Target, a LOG family protein from a Planctomycetota bacterium: MPRIVTVFGASSARPGSAEYGEALRLGRLLAEAGLSVCNGGYGGTMEASARGAREAGGHAIGITNALFDPHTANRYIDDERKAPDFHERLRRLLELGDAYICLRGSVGTLTEFSLAWTLLQTGALSPRPLICVGPAWRAVLNTYRAYLPVRPKDLALITLVDTVEDAVSVIRGTLPCPSAP

Starting design, a 67-residue minibinder: GDWINVSKFSKKKQKKIKKFVKKEFDADSDDAYVLIRYIGDNMFVVVSDFASKKEKKMVKDYLDSLR

The site centers on target residues Arg151 to Leu160, which run from a positively charged patch through a short helical stretch into a strand. Flanking them are helical Leu141 and Arg145, the Pro127–Pro129 loop, and Thr174 and Leu175 near the chain's end. Below, positions up to 67 are the binder's and higher ones the target's.

All structures and binding outcomes here are computational predictions, and none has been measured. Each step is compared with the parent, the best design up to that point.

## Step 1: Gly1 and Ser29

With p.Gly1Met and p.Ser29Gln, the binder is expected to bind far less tightly, and the parent stays. In the parent, Gly1 makes backbone hydrogen bonds to target Ala156, Ile158 and Thr159, while loop residue Ser29 only grazes Lys153. The variant has no reliable pose. A side chain may crowd the closely held N-terminus, though either mutation could be responsible.

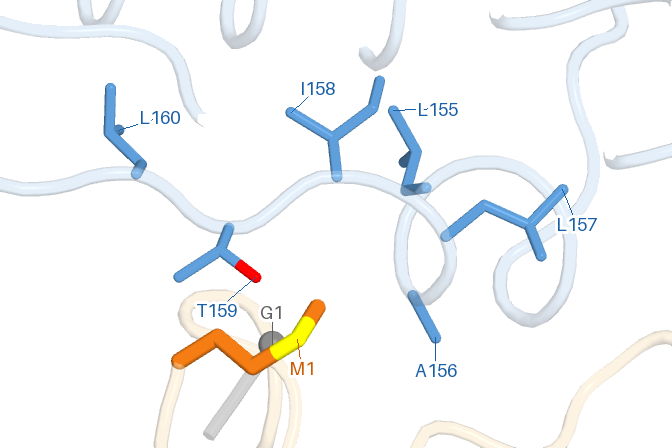
The p.Gly1Met mutation near target Ala156, Ile158 and Thr159, with the old side chain gray, the new one orange and target residues blue. Here and below, any dashes link polar atoms that lie close in one sampled model; some don't hold up in repeat predictions, and the text doesn't count them.

## Step 2: Asp2 and Trp3

Once p.Asp2Glu and p.Trp3Asn are introduced, the binder is predicted to bind more tightly, and this becomes the parent. Position 2, in the first strand, makes no lasting contact in either form. Trp3 lies against target Pro127 and Thr174, whereas the smaller Asn3 only brushes Thr159 and Thr174. Elsewhere, Phe50 gains Asn142 and Ile39 loses Leu175. These contacts do not readily explain the gain.

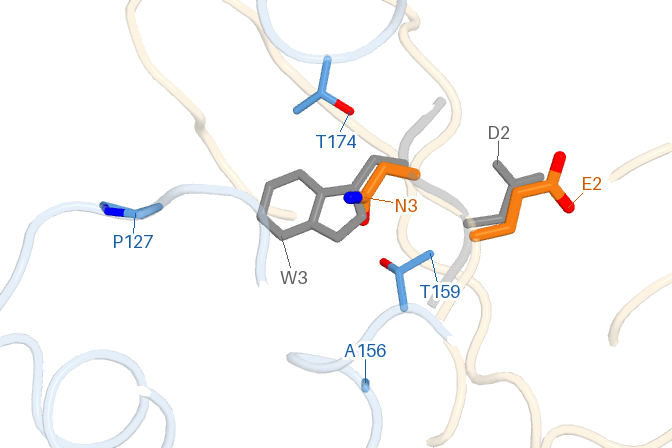
The p.Trp3Asn and p.Asp2Glu mutations, with target Pro127, Thr159 and Thr174.

## Step 3: Asp30, Val46 and Asp49

After p.Asp30Gln, p.Val46Tyr and p.Asp49Phe, predicted affinity is far lower, and the parent is kept. Asp30 forms salt bridges from its loop to target Arg151 and Lys153, which neutral glutamine cannot do. Val46, in the third strand, rests on Ala156, and Asp49 hydrogen-bonds to the Leu160 backbone. Lost charge pairing and added aromatic bulk are both plausible causes, but the variant cannot be placed with confidence.

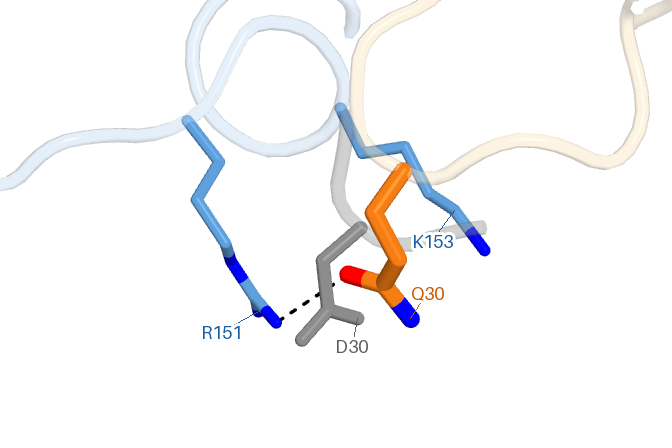
The p.Asp30Gln mutation beside target Arg151 and Lys153.

## Step 4: Asn3, Ser48 and Phe50

The computed effect of p.Asn3Trp, p.Ser48His and p.Phe50Asp on binding is strongly unfavorable, so none is retained. No dependable pose emerges. In the parent, loop residue Phe50 sits among target Leu141, Asn142, Arg145, Leu155 and Leu160. Aspartate would put a charge against those leucines, and histidine may be too large where Ser48 meets Ala156. Tryptophan at position 3 is a less likely cause, since the starting design accommodates it.

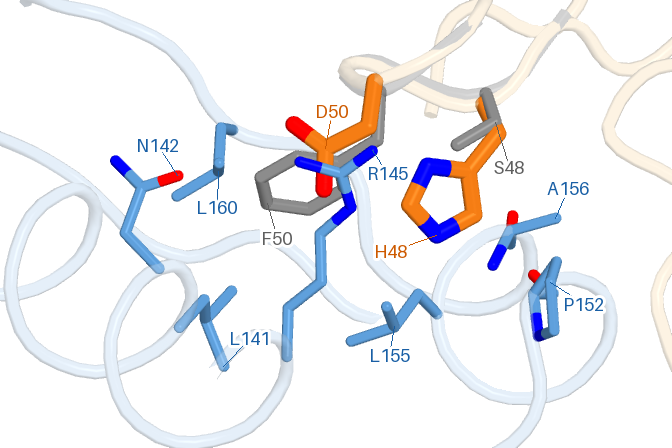
The p.Phe50Asp and p.Ser48His mutations, laid onto the parent's pose, with target Leu141, Arg145, Leu155, Ala156 and Leu160.

## Step 5: Asn3, Glu24 and Arg37

With p.Asn3Trp, p.Glu24Asp and p.Arg37Gln, the binder is expected to bind more tightly, and all three carry forward. Where Asn3 hardly reaches the target, Trp3 now lies against Arg128, Pro129 and Thr174 and hydrogen-bonds to Thr159. An indole suits such a spot, offering both a broad face and a hydrogen-bond donor.

In the second strand, Gln37 keeps the contact of Arg37 with target Pro127 but gives up Leu157. Position 24, in the first helix, stays clear of the target. Ala32 gains a backbone hydrogen bond to Lys153 as Asp30 loses one, and Ile39 and Val46 leave Pro127 and Ala156, respectively. Trp3 sits differently than at the start, so its value may depend on the accompanying mutations.

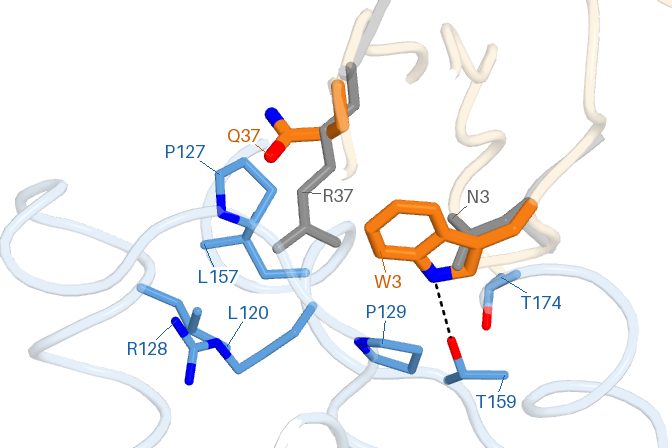
The p.Asn3Trp and p.Arg37Gln mutations, with target Pro127, Arg128, Pro129, Leu157, Thr159 and Thr174.

## Step 6: Tyr33

Once p.Tyr33Val is in place, the modelled binder holds the target more tightly and becomes the parent. Tyr33 leans on target Pro152, which valine scarcely reaches. Asp30 regains its backbone hydrogen bond to Lys153, while Leu35 loses contact with that lysine. The smaller side chain may let this loop settle into a better backbone fit.

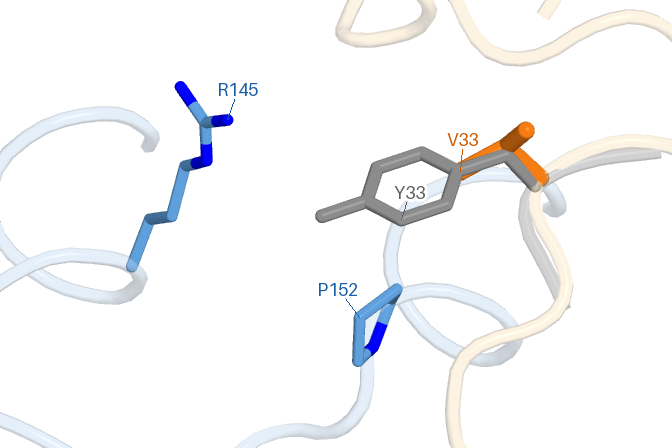
The p.Tyr33Val mutation near target Arg145 and Pro152.

## Step 7: Glu55 and Met58

After p.Glu55Gln and p.Met58Lys, predicted affinity is about the same, and the parent stands. Both positions lie in the second helix and make no sustained target contact before or after, which probably explains why the more positive charge matters little.

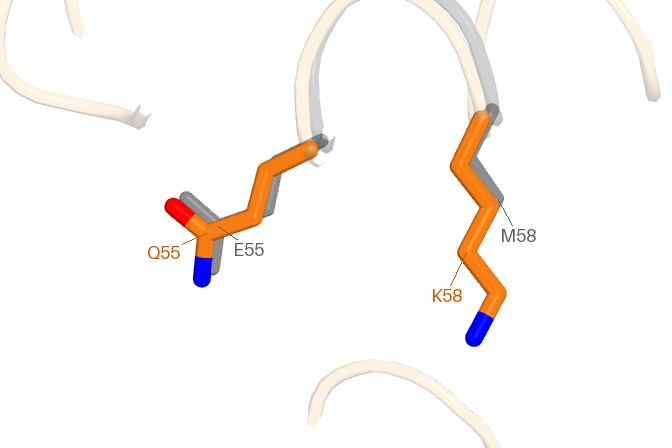
The p.Glu55Gln and p.Met58Lys mutations, with no target residue close enough to draw.

## Step 8: Phe50

The computed effect of p.Phe50Met on binding is strongly unfavorable, and Phe50 stays. Methionine keeps target Arg145 and Leu155 and adds Pro152, but loses Leu141 and Leu160. Trp3 also loses Arg128, Pro129 and its hydrogen bond to Thr159, and new contacts from Leu35, Ile39 and Val46 do not compensate. Because this mutation comes alone, it suggests that hydrophobicity is not enough here: the flat, rigid ring seems to span the leucines and steady the whole pose.

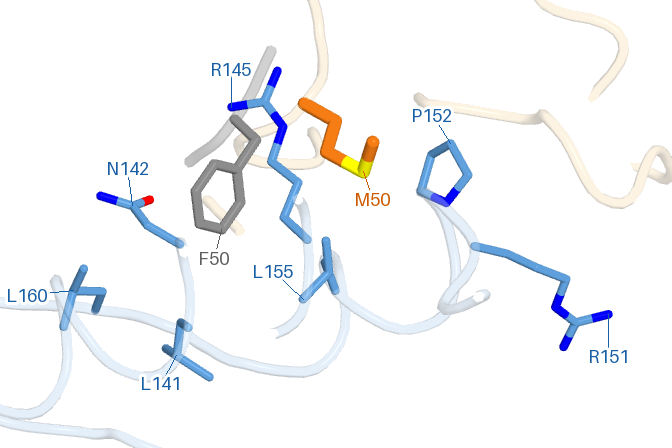
The p.Phe50Met mutation among target Leu141, Arg145, Pro152, Leu155 and Leu160.

## Step 9: Gly1, Asp31 and Leu35

With p.Gly1Val, p.Asp31Gln and p.Leu35Asp, the binder is expected to bind much less tightly, so the parent remains. Val1 touches target Ala156 and keeps the backbone hydrogen bond to Ile158, but those to Ala156 and Thr159 disappear. In the second strand, Leu35 covers Ala156 and Leu157, a nonpolar surface that charged Asp35 no longer engages. Ser48 loses Ala156 too. These losses presumably outweigh the closer contact of Gln31 with Pro152 and the new one between Ile39 and Pro129.

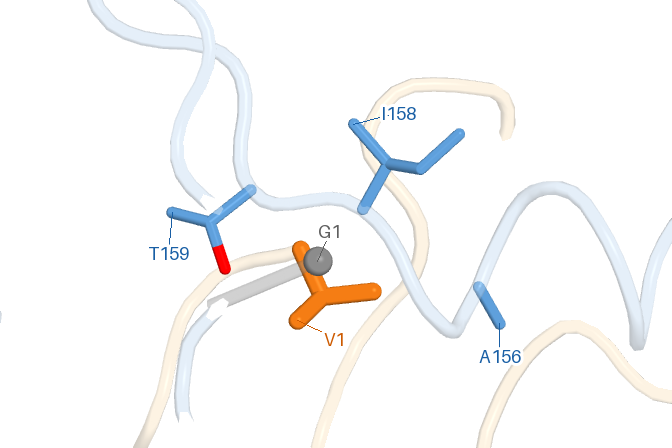
The p.Gly1Val mutation beside target Ala156, Ile158 and Thr159.

## Step 10: Asp28, Asp31 and Leu35

Once p.Asp28Glu, p.Asp31Ile and p.Leu35His are made, the binder is predicted to bind far more loosely, and they are dropped. His35 meets target Lys153 instead of Ala156 and Leu157, and Trp3 loses Pro129. In the loop, Glu28 gives up a marginal contact with Lys153, and Ile31 grazes Pro152 just as Asp31 does. Uncovering the nonpolar patch is the likeliest cause, though it is not tested alone.

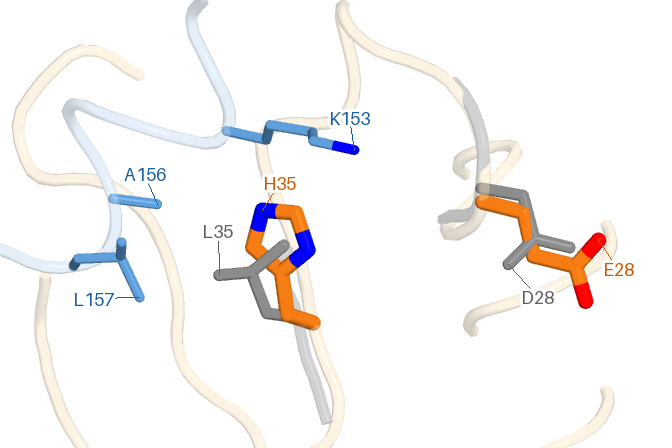
The p.Leu35His and p.Asp28Glu mutations, with target Lys153, Ala156 and Leu157.

## Step 11: Met58

After p.Met58Lys alone, predicted affinity is essentially unchanged, and the parent is kept. As in step 7, neither side chain at this helical position engages the target.

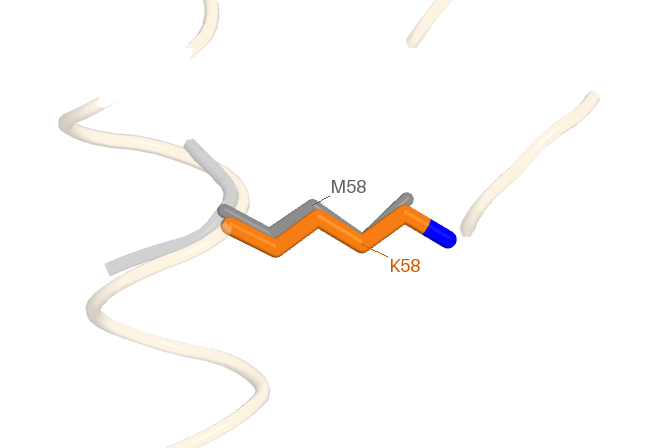
The p.Met58Lys mutation, with no target residue near enough to show.

## Step 12: Gly1, Ala32 and Ser48

The computed effect of p.Gly1Asn, p.Ala32Ser and p.Ser48His on binding is strongly unfavorable, and none carries forward. Each enlarges a small residue that lies against the target: Gly1 along Ala156 to Thr159, Ala32 at the Lys153 backbone, and Ser48 at Ala156. Crowding is a reasonable guess, but without a trustworthy pose it cannot be located.

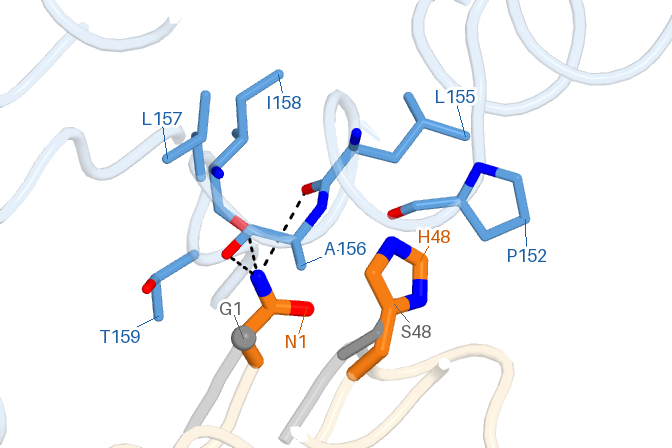
The p.Gly1Asn and p.Ser48His mutations, with target Ala156, Ile158 and Thr159.

## Step 13: Asp26 and Phe44

With p.Asp26Gly and p.Phe44His, the binder is expected to bind about as tightly, leaving the parent in place. Loop position 26 has no stable contact either way. In the third strand, His44 rests on target Thr174 as Phe44 does, and Leu35 picks up Lys153. The partly polar threonine appears to accept either ring.

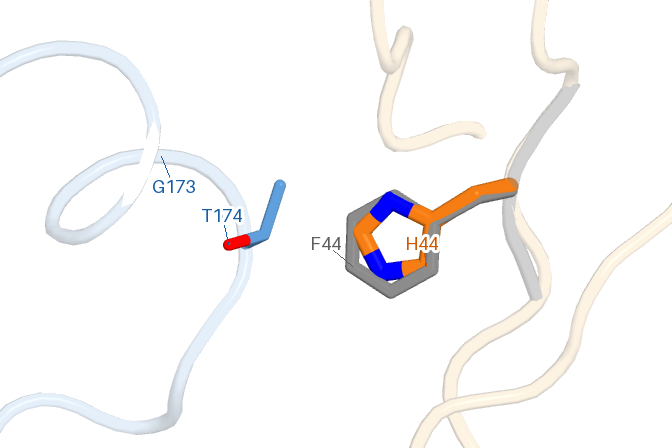
The p.Phe44His mutation beside target Gly173 and Thr174.

## Step 14: Gly1, Gln37 and Phe50

Once p.Gly1Val, p.Gln37Asn and p.Phe50Leu are introduced, the modelled binder binds far more loosely, and the parent stays. The variant's placement is uncertain. Valine may again disturb the N-terminal hydrogen bonds, the shorter asparagine may fall short of target Pro127, and leucine lacks the ring that spans Leu141, Leu155 and Leu160. Their shares in the loss cannot be separated.

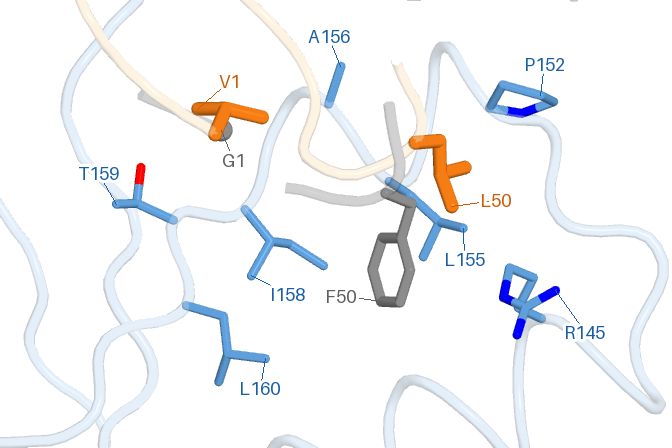
The p.Phe50Leu and p.Gly1Val mutations, with target Arg145, Leu155, Ala156, Ile158 and Leu160.

## Step 15: Lys8

After p.Lys8Asp, predicted affinity is about the same, and the mutation is not kept. This loop position makes no lasting target contact with either residue, consistent with a charge reversal having little effect.

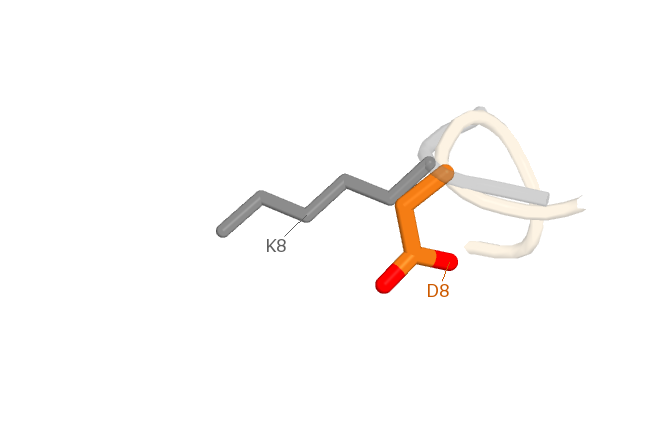
The p.Lys8Asp mutation, with no target residue close enough to draw.

## Step 16: Ala32 and Tyr38

The computed effect of p.Ala32Trp and p.Tyr38Val on binding is strongly unfavorable, so the parent stands. Trp32 keeps the backbone hydrogen bond to target Lys153 and adds packing against it, but Asp30 loses its own backbone bond there. Position 38, in the second strand, only skims Pro127 in either form. Leu35, Ile39 and Phe50 all gain contacts, so contacts explain the size of the loss poorly. Tryptophan may distort the loop, or Tyr38 may support the binder's fold.

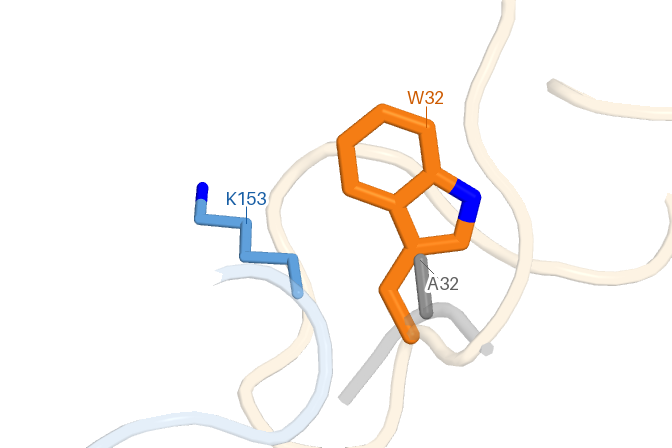
The p.Ala32Trp mutation beside target Lys153.

## The resulting design

The best design overall comes from step 6. It carries p.Asp2Glu, p.Glu24Asp, p.Tyr33Val and p.Arg37Gln, with Trp3 restored. It is predicted to bind far better than the starting design, and its interface is modelled with confidence.

Final sequence: GEWINVSKFSKKKQKKIKKFVKKDFDADSDDAVVLIQYIGDNMFVVVSDFASKKEKKMVKDYLDSLR

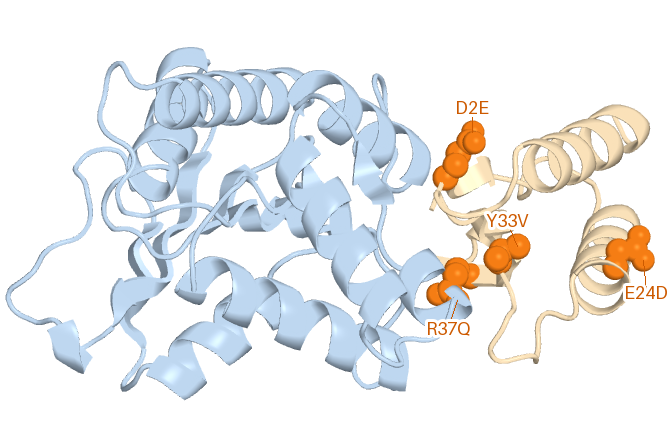
The whole final complex, with the target pale blue, the binder pale orange and side chains that differ from the start as orange spheres.

## What the target wants

The predictions favor phenylalanine at binder position 50, across target Leu141, Arg145, Leu155 and Leu160, where even methionine falls well short. They also favor valine over tyrosine at position 33, beside Pro152. These preferences rest on single mutations, while the others are inferred from combined changes and contacts.

Along the target's Ala156–Leu160 stretch, the favored design keeps Gly1 for backbone hydrogen bonds, nonpolar Leu35 over Ala156 and Leu157, a small Ser48, and Asp49 bonded to the Leu160 backbone. At Arg151 and Lys153, it offers acidic Asp30 and a compact Ala32. Trp3, in the company of Gln37, covers Arg128, Pro129 and Thr174. Position 44 appears to tolerate histidine, and positions 8, 26, 55 and 58 show little predicted effect on binding.

The predictions argue against replacing Phe50, putting polar residues at position 35, removing the charge at 30, or adding bulk at 1, 32 or 48.